Q: How does a binder grip a helical surface where aromatic and aliphatic side chains lie among arginines and lysines? Ours is a 90-residue minibinder against 14-3-3 protein epsilon.

Target sequence: MADREHFVYQAKLAEQAERYDEMVESMKSVAGKDVELTVEERNLLSVAYKNVIGARRASWRIISSIEQKEESKGGEDKLKMIREYRQTSNKRWVLICRFLS

Starting binder: GRDEFKRKLKKLRKLLKKLAKLIEEAVEIEEKDDSEEDRQKLRDIMDKIFDTLDEIVDLIFGSSDYSSFSSYPKSSSDFSDFTSYFASSL

In silico complex, binder last:
């Protein structure tokens, strides 16, 4: 059975490897314990979530830039493909809405 | 103290409601006809979504508010449950 220090080390490895989704998963195991978070553990959680959000924002900005470029070219076929790509990712937002309501 | 924690918890609830509303708006726009105006609205809404997510992370884990959250062990347990659920949604 992995202990708390094991999950913290896994999170640090994931951070160095820039695998922030894995970093979040490791730190969820720590945050699920019925004990106070240390300063280090809280910082690791903050880093993990900030990087996941940042990566999603960067991906969105890339897609938005490509879309704006295609709008100026009149690339209707590619605009349709961009829309379909975005709609594939919307399943996560629906789950968030249901959970938050 | 406790008043500060209750104020931050109230702010968190407001941010979560804001996030849910923004996500509903984004889904609604993507279900409509794909006009250039709707695409620009979606881009604006997504920026607000990411800003709201950043605010939520800062509120929960921000160093400036650390002492308010970390000095209440029961609230740490509640935040742990919330953070697990929040991470699953990202």
């Amino acid at each position: 059975m992995a202990d708390r220090e094991h999950f913290v080390y896994q999170a640090k490895l994931a951070e160095q490897a820039e695998r922030y989704d894995e970093m979040v998963e490791s730190m969820k195991s720590v945050a699920g314990k019925d004990v106070e978070l240390t300063v280090e553990e809280r910082n690791l959680l903050s880093v993990a979530y900030k990087n996941v959000i940042g990566a999603r924002r960067a991906s969105w900005r890339i897609i938005s830039s490509i879309e704006q470029k295609e709008e100026s070219k009149g690339g209707e076929d590619k605009l349709k493909m961009i829309r379909e790509y975005r709609q594939t990712s919307n399943k996560r937002w629906v789950l968030i809405c249901r959970f938050l309501s | 103290g406790r008043d500060e924690f209750k104020r931050k918890l109230k702010k968190l609830r407001k941010l979560l409601k804001k996030l849910a509303k923004l996500i509903e708006e984004a889904v609604e726009i993507e279900e409509k006809d794909d006009s250039e105006e709707d695409r620009q609205k979606l881009r604006d809404i997504m920026d607000k979504i990411f800003d709201t997510l950043d605010e939520i992370v800062d509120l929960i884990f921000g160093s400036s508010d650390y002492s308010s959250f970390s000095s209440y062990p029961k609230s740490s347990s509640d935040f742990s449950d919330f953070t697990s659920y929040f991470a699953s949604s990202l």

A: It has to cover nonpolar surface without leaving charges stranded away from water or a partner. All structures and binding effects here are computed rather than measured, and may be mistaken.

Q: What does the binder candidate E24V+F50W do?

A: Predicted binding is weaker. On helix 2, tryptophan keeps F50's contacts with target R56, R57 and W60 and adds W93, but loses a backbone hydrogen bond to R57. Position 24, on helix 1, only grazes target C97 either way.

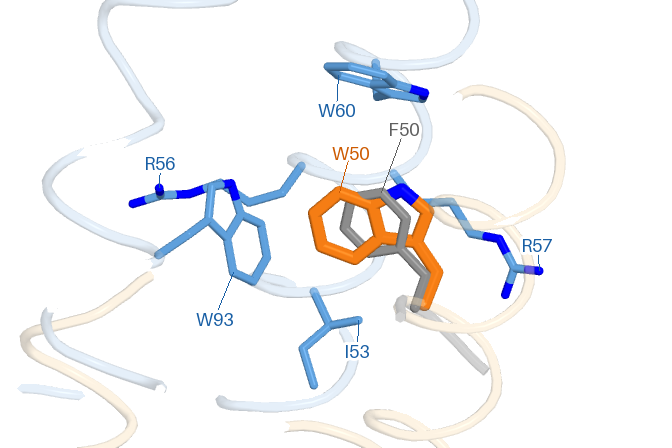
F50W, with the old side chain gray, the new orange, and target I53, R56, R57, W60 and W93 blue. In every panel, a dashed line is a polar contact in that particular model; only those that persist from model to model count as bonds in the text.

Q: And I23V+E36M?

A: Predicted affinity is essentially unchanged, so the start remains the running best. On helix 1, the smaller valine keeps target W93 and C97 but loses I96. On helix 2, methionine removes a like charge beside target E71. The effects may cancel, or both be small.

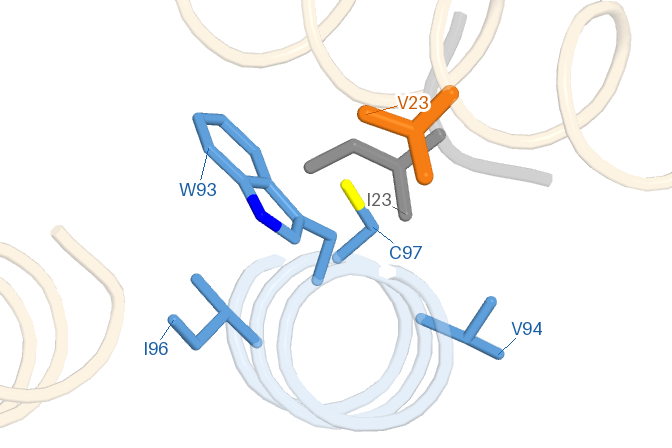
I23V with target W93, V94, I96 and C97.

Q: What about D58A+T83S?

A: Predicted affinity decreases sharply, and the binder sits differently. Helix 2 loses D58's salt bridge to target K50, while helix 3 loses T83's packing and backbone hydrogen bond with target Y49. Either loss could matter.

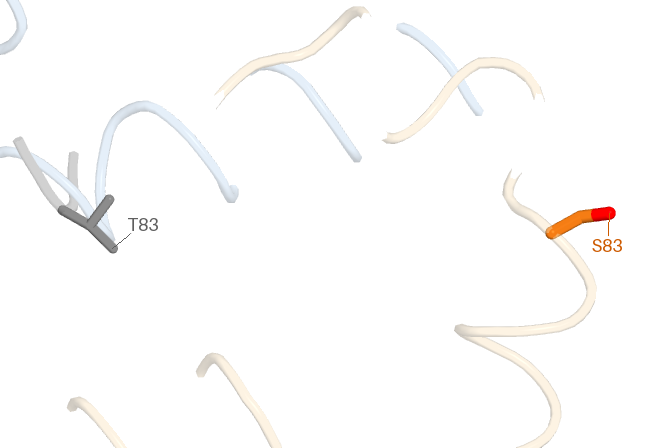
T83S, with the old binder overlaid on the new pose.

Q: How does L42Q+F86W fare?

A: It gives weaker predicted binding in another pose. Polar glutamine on helix 2 loses target W60 and only brushes R86, and the bulkier tryptophan on helix 3 leaves target Y49. Lost nonpolar contact is a plausible cause.

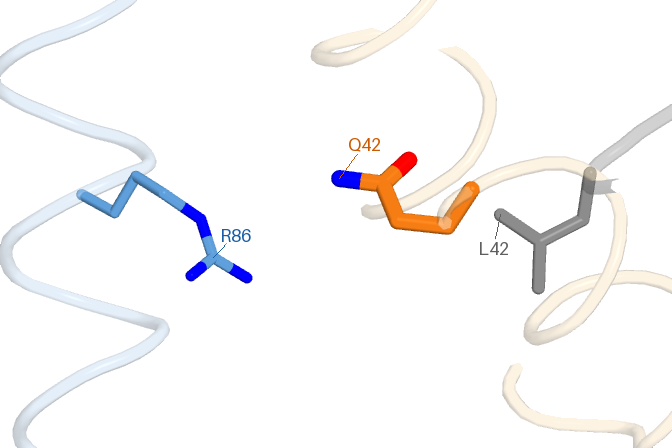
L42Q with target R86, the old binder overlaid on the new pose.

Q: And K32V+S63Y?

A: Predicted binding is much weaker. Neither new loop residue holds the target, the pose shifts, and binder E30, K32 and D34 lose contacts with target R83. K32 used a backbone hydrogen bond, so its side chain's role is unclear.

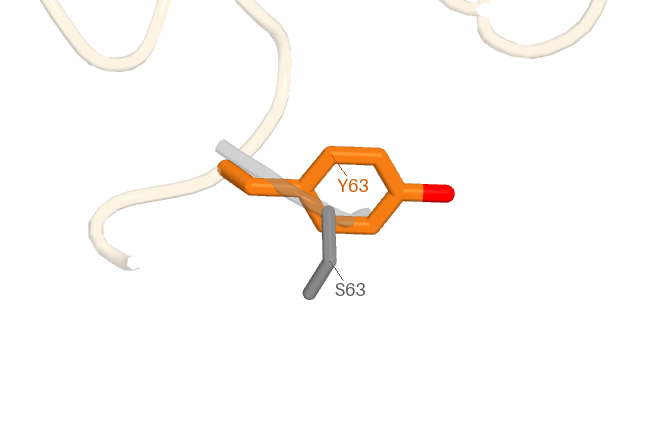
S63Y, with the old binder overlaid on the new pose.

Q: What happens with Q40N+D47S?

A: Predicted affinity decreases. These helix 2 residues only skim target Q68 and R57 beforehand, which explains little, though the pose shifts and contacts with target R83 are lost.

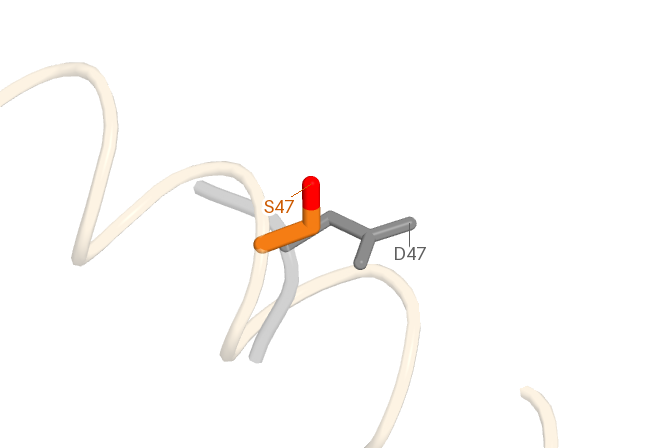
D47S, with the old binder overlaid on the new pose.

Q: And S89N+L90K, at the C-terminus?

A: There is a large decrease in predicted affinity, with a different pose. Position 89 leaves target I96. Position 90 loses target V52 and I53, plus backbone hydrogen bonds to R56 and R92. Lysine probably suits this arginine-flanked nonpolar patch poorly.

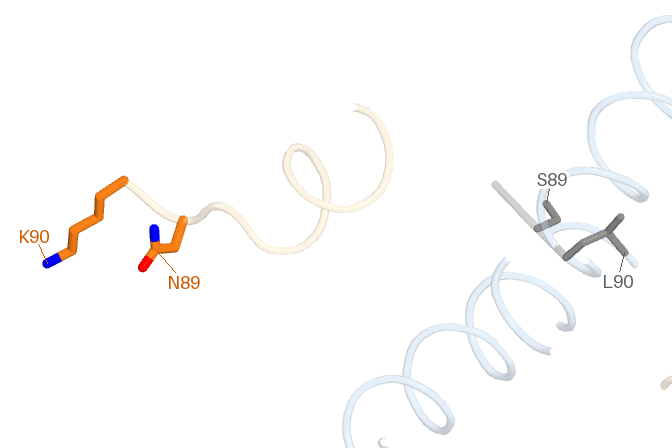
S89N+L90K, with the old binder overlaid on the new pose.

Q: What does F50Y+P73K do?

A: Predicted binding is weaker, and the binder docks differently. Tyrosine adds just a hydroxyl, yet retains only target W60 among F50's partners. The loop substitution removes a rigid proline and its faint contact with target E36.

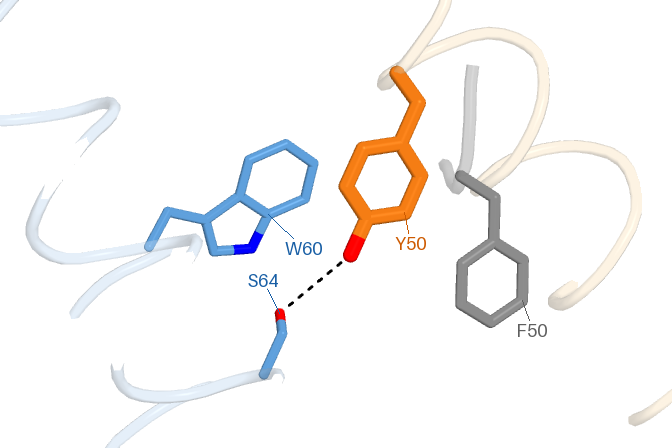
F50Y with target W60 and S64, the old binder overlaid on the new pose.

Q: How about L16F+M46L?

A: Predicted binding is far weaker, and no reliable pose emerges. In the running best, L16 on helix 1 meets target L100, and M46 on helix 2 lies against target W60 and W93. Added bulk or branching might fit badly, but there are no new contacts to judge by.

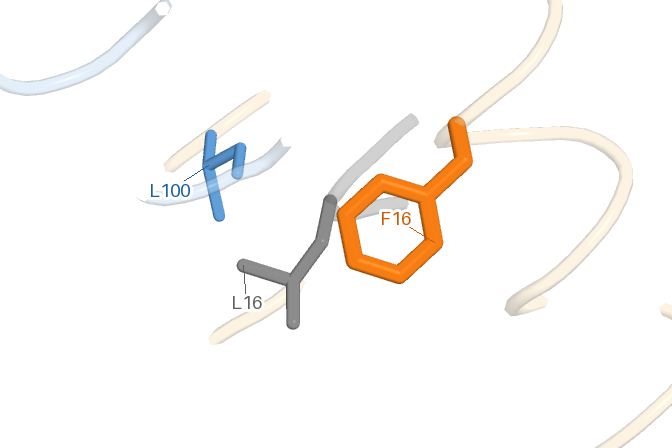
L16F with target L100, the candidate overlaid on the earlier pose.

Q: And E30N+F50L?

A: Predicted affinity decreases, in a different pose. On helix 1, neutral asparagine hydrogen-bonds to target Q87 but gives up the salt bridge to R86 and hydrogen bonds to R83 and N90. Leucine, lacking F50's broad ring, reaches only target W60.

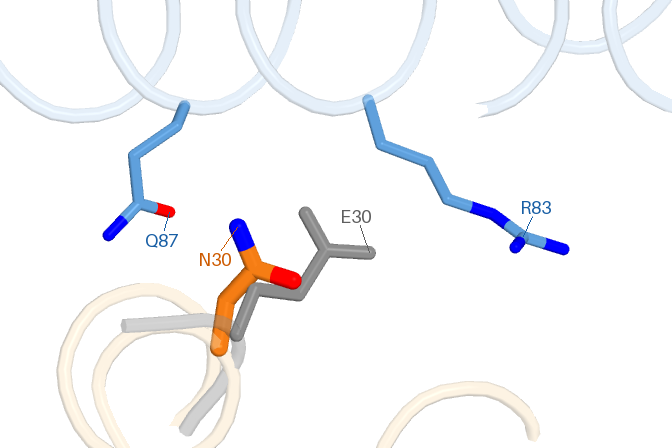
E30N with target R83 and Q87, the old binder overlaid on the new pose.

Q: What about E24A+A87P?

A: Much weaker binding is predicted. Position 87 loses target K28 and Y49, perhaps because proline distorts helix 3. Position 24 loses its slight touch on target C97, and as the pose shifts, helix 1 releases target L100.

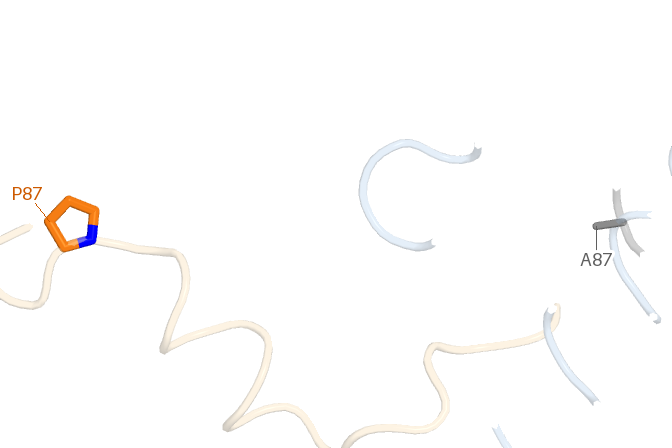
A87P, with the old binder overlaid on the new pose.

Q: And E36D+R39N, on helix 2?

A: Predicted binding is weaker. Aspartate keeps a negative charge near target E71, while asparagine replaces R39's salt bridge there with a hydrogen bond and loses target E67 and L79. The repulsion may now go uncompensated.

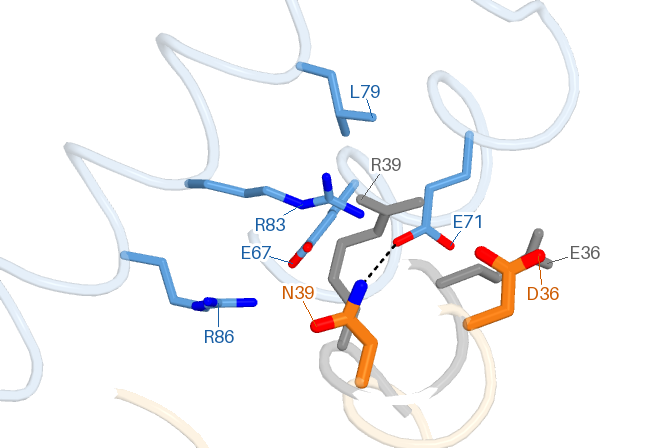
E36D+R39N with target E67, E71, L79, R83 and R86.

Q: How does D54V+S89L fare?

A: Predicted affinity increases, making this the running best. On helix 2, valine trades salt bridges to target K50 and R57 for contact with I53. On helix 3, leucine meets target W93 as well as I96. The pose shifts, with binder D34 gaining a salt bridge to target R83 and helix 1 leaving target L100. Better nonpolar coverage probably helps, though neither substitution can be credited alone.

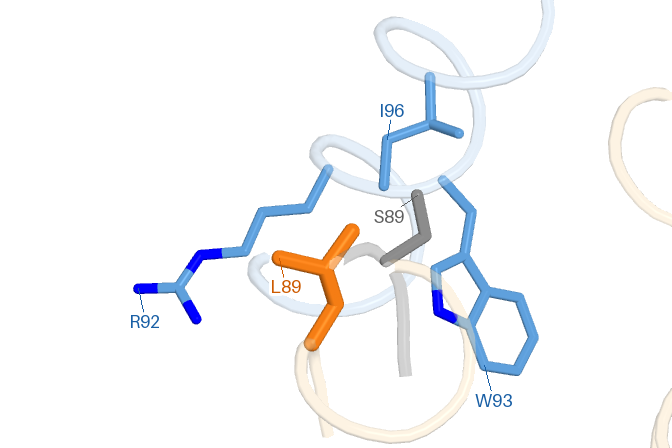
S89L with target R92, W93 and I96, the old binder overlaid on the new pose.

Q: What does adding R43E+F82K do?

A: Predicted binding holds about level, so neither is kept. Despite the charge reversal, position 43 on helix 2 stays against target W60 and adds a hydrogen bond to S64. Position 82 on helix 3 loses only a marginal contact with target L100.

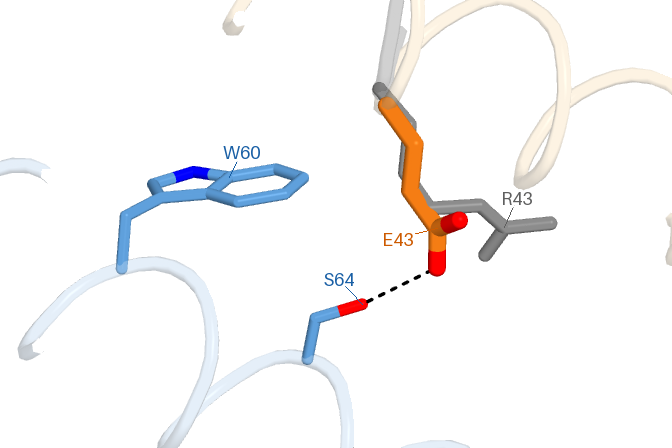
R43E with target W60 and S64.

Q: And F50I+F86M?

A: Predicted affinity decreases greatly, and the pose shifts. In the running best, F50 spans target I53, R56, R57, W60 and W93, whereas isoleucine keeps only R57. Position 86 has no lasting contact before or after, so losing F50's ring is the likelier cause.

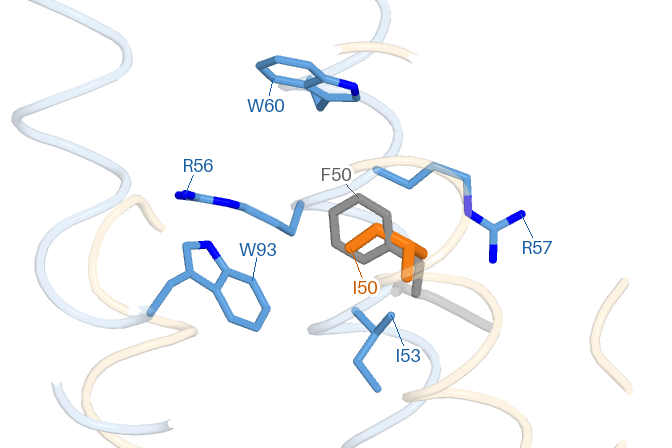
F50I with target I53, R56, R57, W60 and W93.

Q: What about F61A+F86L?

A: Predicted affinity stays about the same, and the running best stands. Alanine on helix 2 keeps target S46 but loses L45 and Y49. Leucine picks up target Y49, possibly compensating.

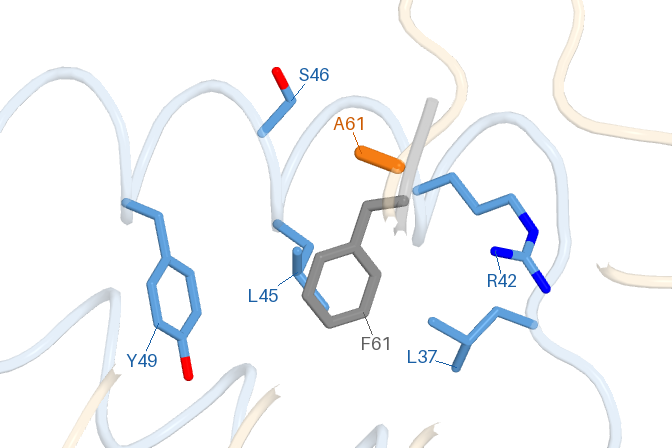
F61A with target L37, R42, L45, S46 and Y49.

Q: And V57S+G62Q?

A: This candidate has weaker predicted binding. On helix 2, valine rests against target S46, Y49 and K50, which serine hardly reaches. The loop glutamine adds a hydrogen bond to target S46, apparently too little to offset the lost packing.

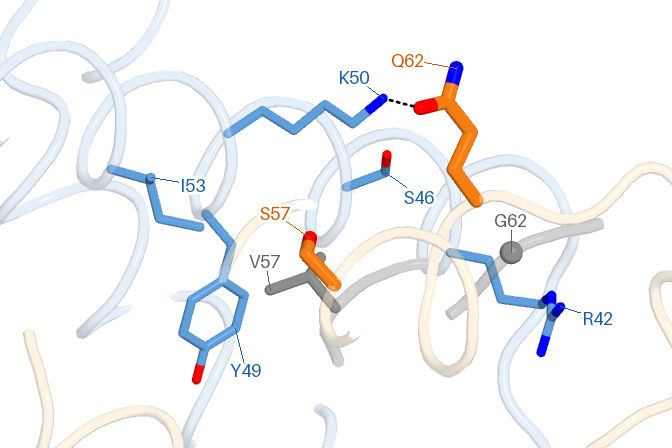
V57S+G62Q with target R42, S46, Y49, K50 and I53.

Q: What happens with S84N+A87L?

A: Predicted binding is stronger, and this becomes the running best. On helix 3, leucine reaches target Y49 where alanine makes no steady contact, while position 84 loses its faint touch there. The pose shifts and helix 1 regains target L100. Leucine against the aromatic ring is a plausible contributor, though its effect is not isolated.

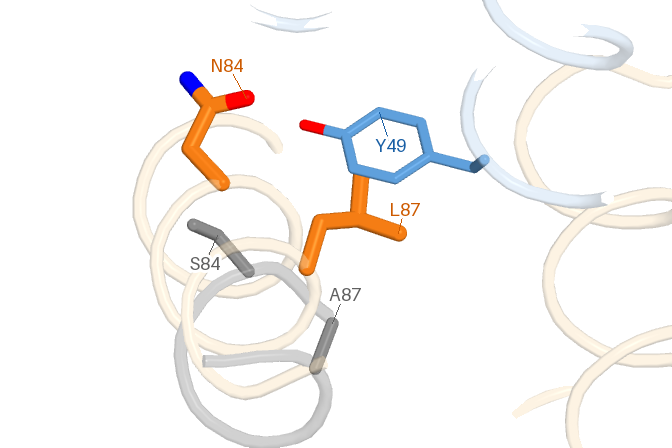
S84N+A87L with target Y49, the old binder overlaid on the new pose.

Q: Where does that leave the design?

A: The overall best carries D54V+S84N+A87L+S89L, with stronger predicted binding than the start and a confidently modelled interface.

Its sequence: GRDEFKRKLKKLRKLLKKLAKLIEEAVEIEEKDDSEEDRQKLRDIMDKIFDTLVEIVDLIFGSSDYSSFSSYPKSSSDFSDFTNYFLSLL

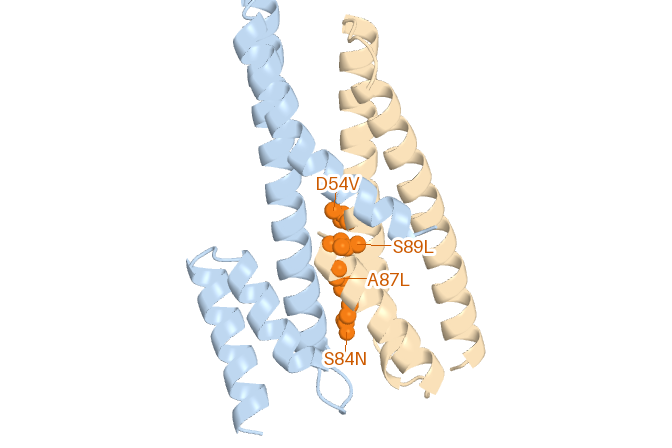
The final complex, with the target pale blue, the binder pale orange and the substituted side chains as orange spheres.

Q: What does this target want from a binder?

A: The predictions favor a nonpolar face on helix 2: phenylalanine at 50, with M46, I49 and L53, around target W60 and W93, and valines at 54 and 57 against target I53 and Y49. They favor leucines at 87, 89 and 90, against target Y49, I96 and I53 respectively, while helix 1 covers target W93 and L100. Around these, binder E30, R39 and D58 pair with the opposite charges of target R86, E71 and K50, although D54's salt bridges appear dispensable.

They disfavor replacing F50, even with another aromatic, making 42, 57 or 90 polar, and putting proline at 87. Because every candidate pairs two substitutions, each of these preferences remains an inference.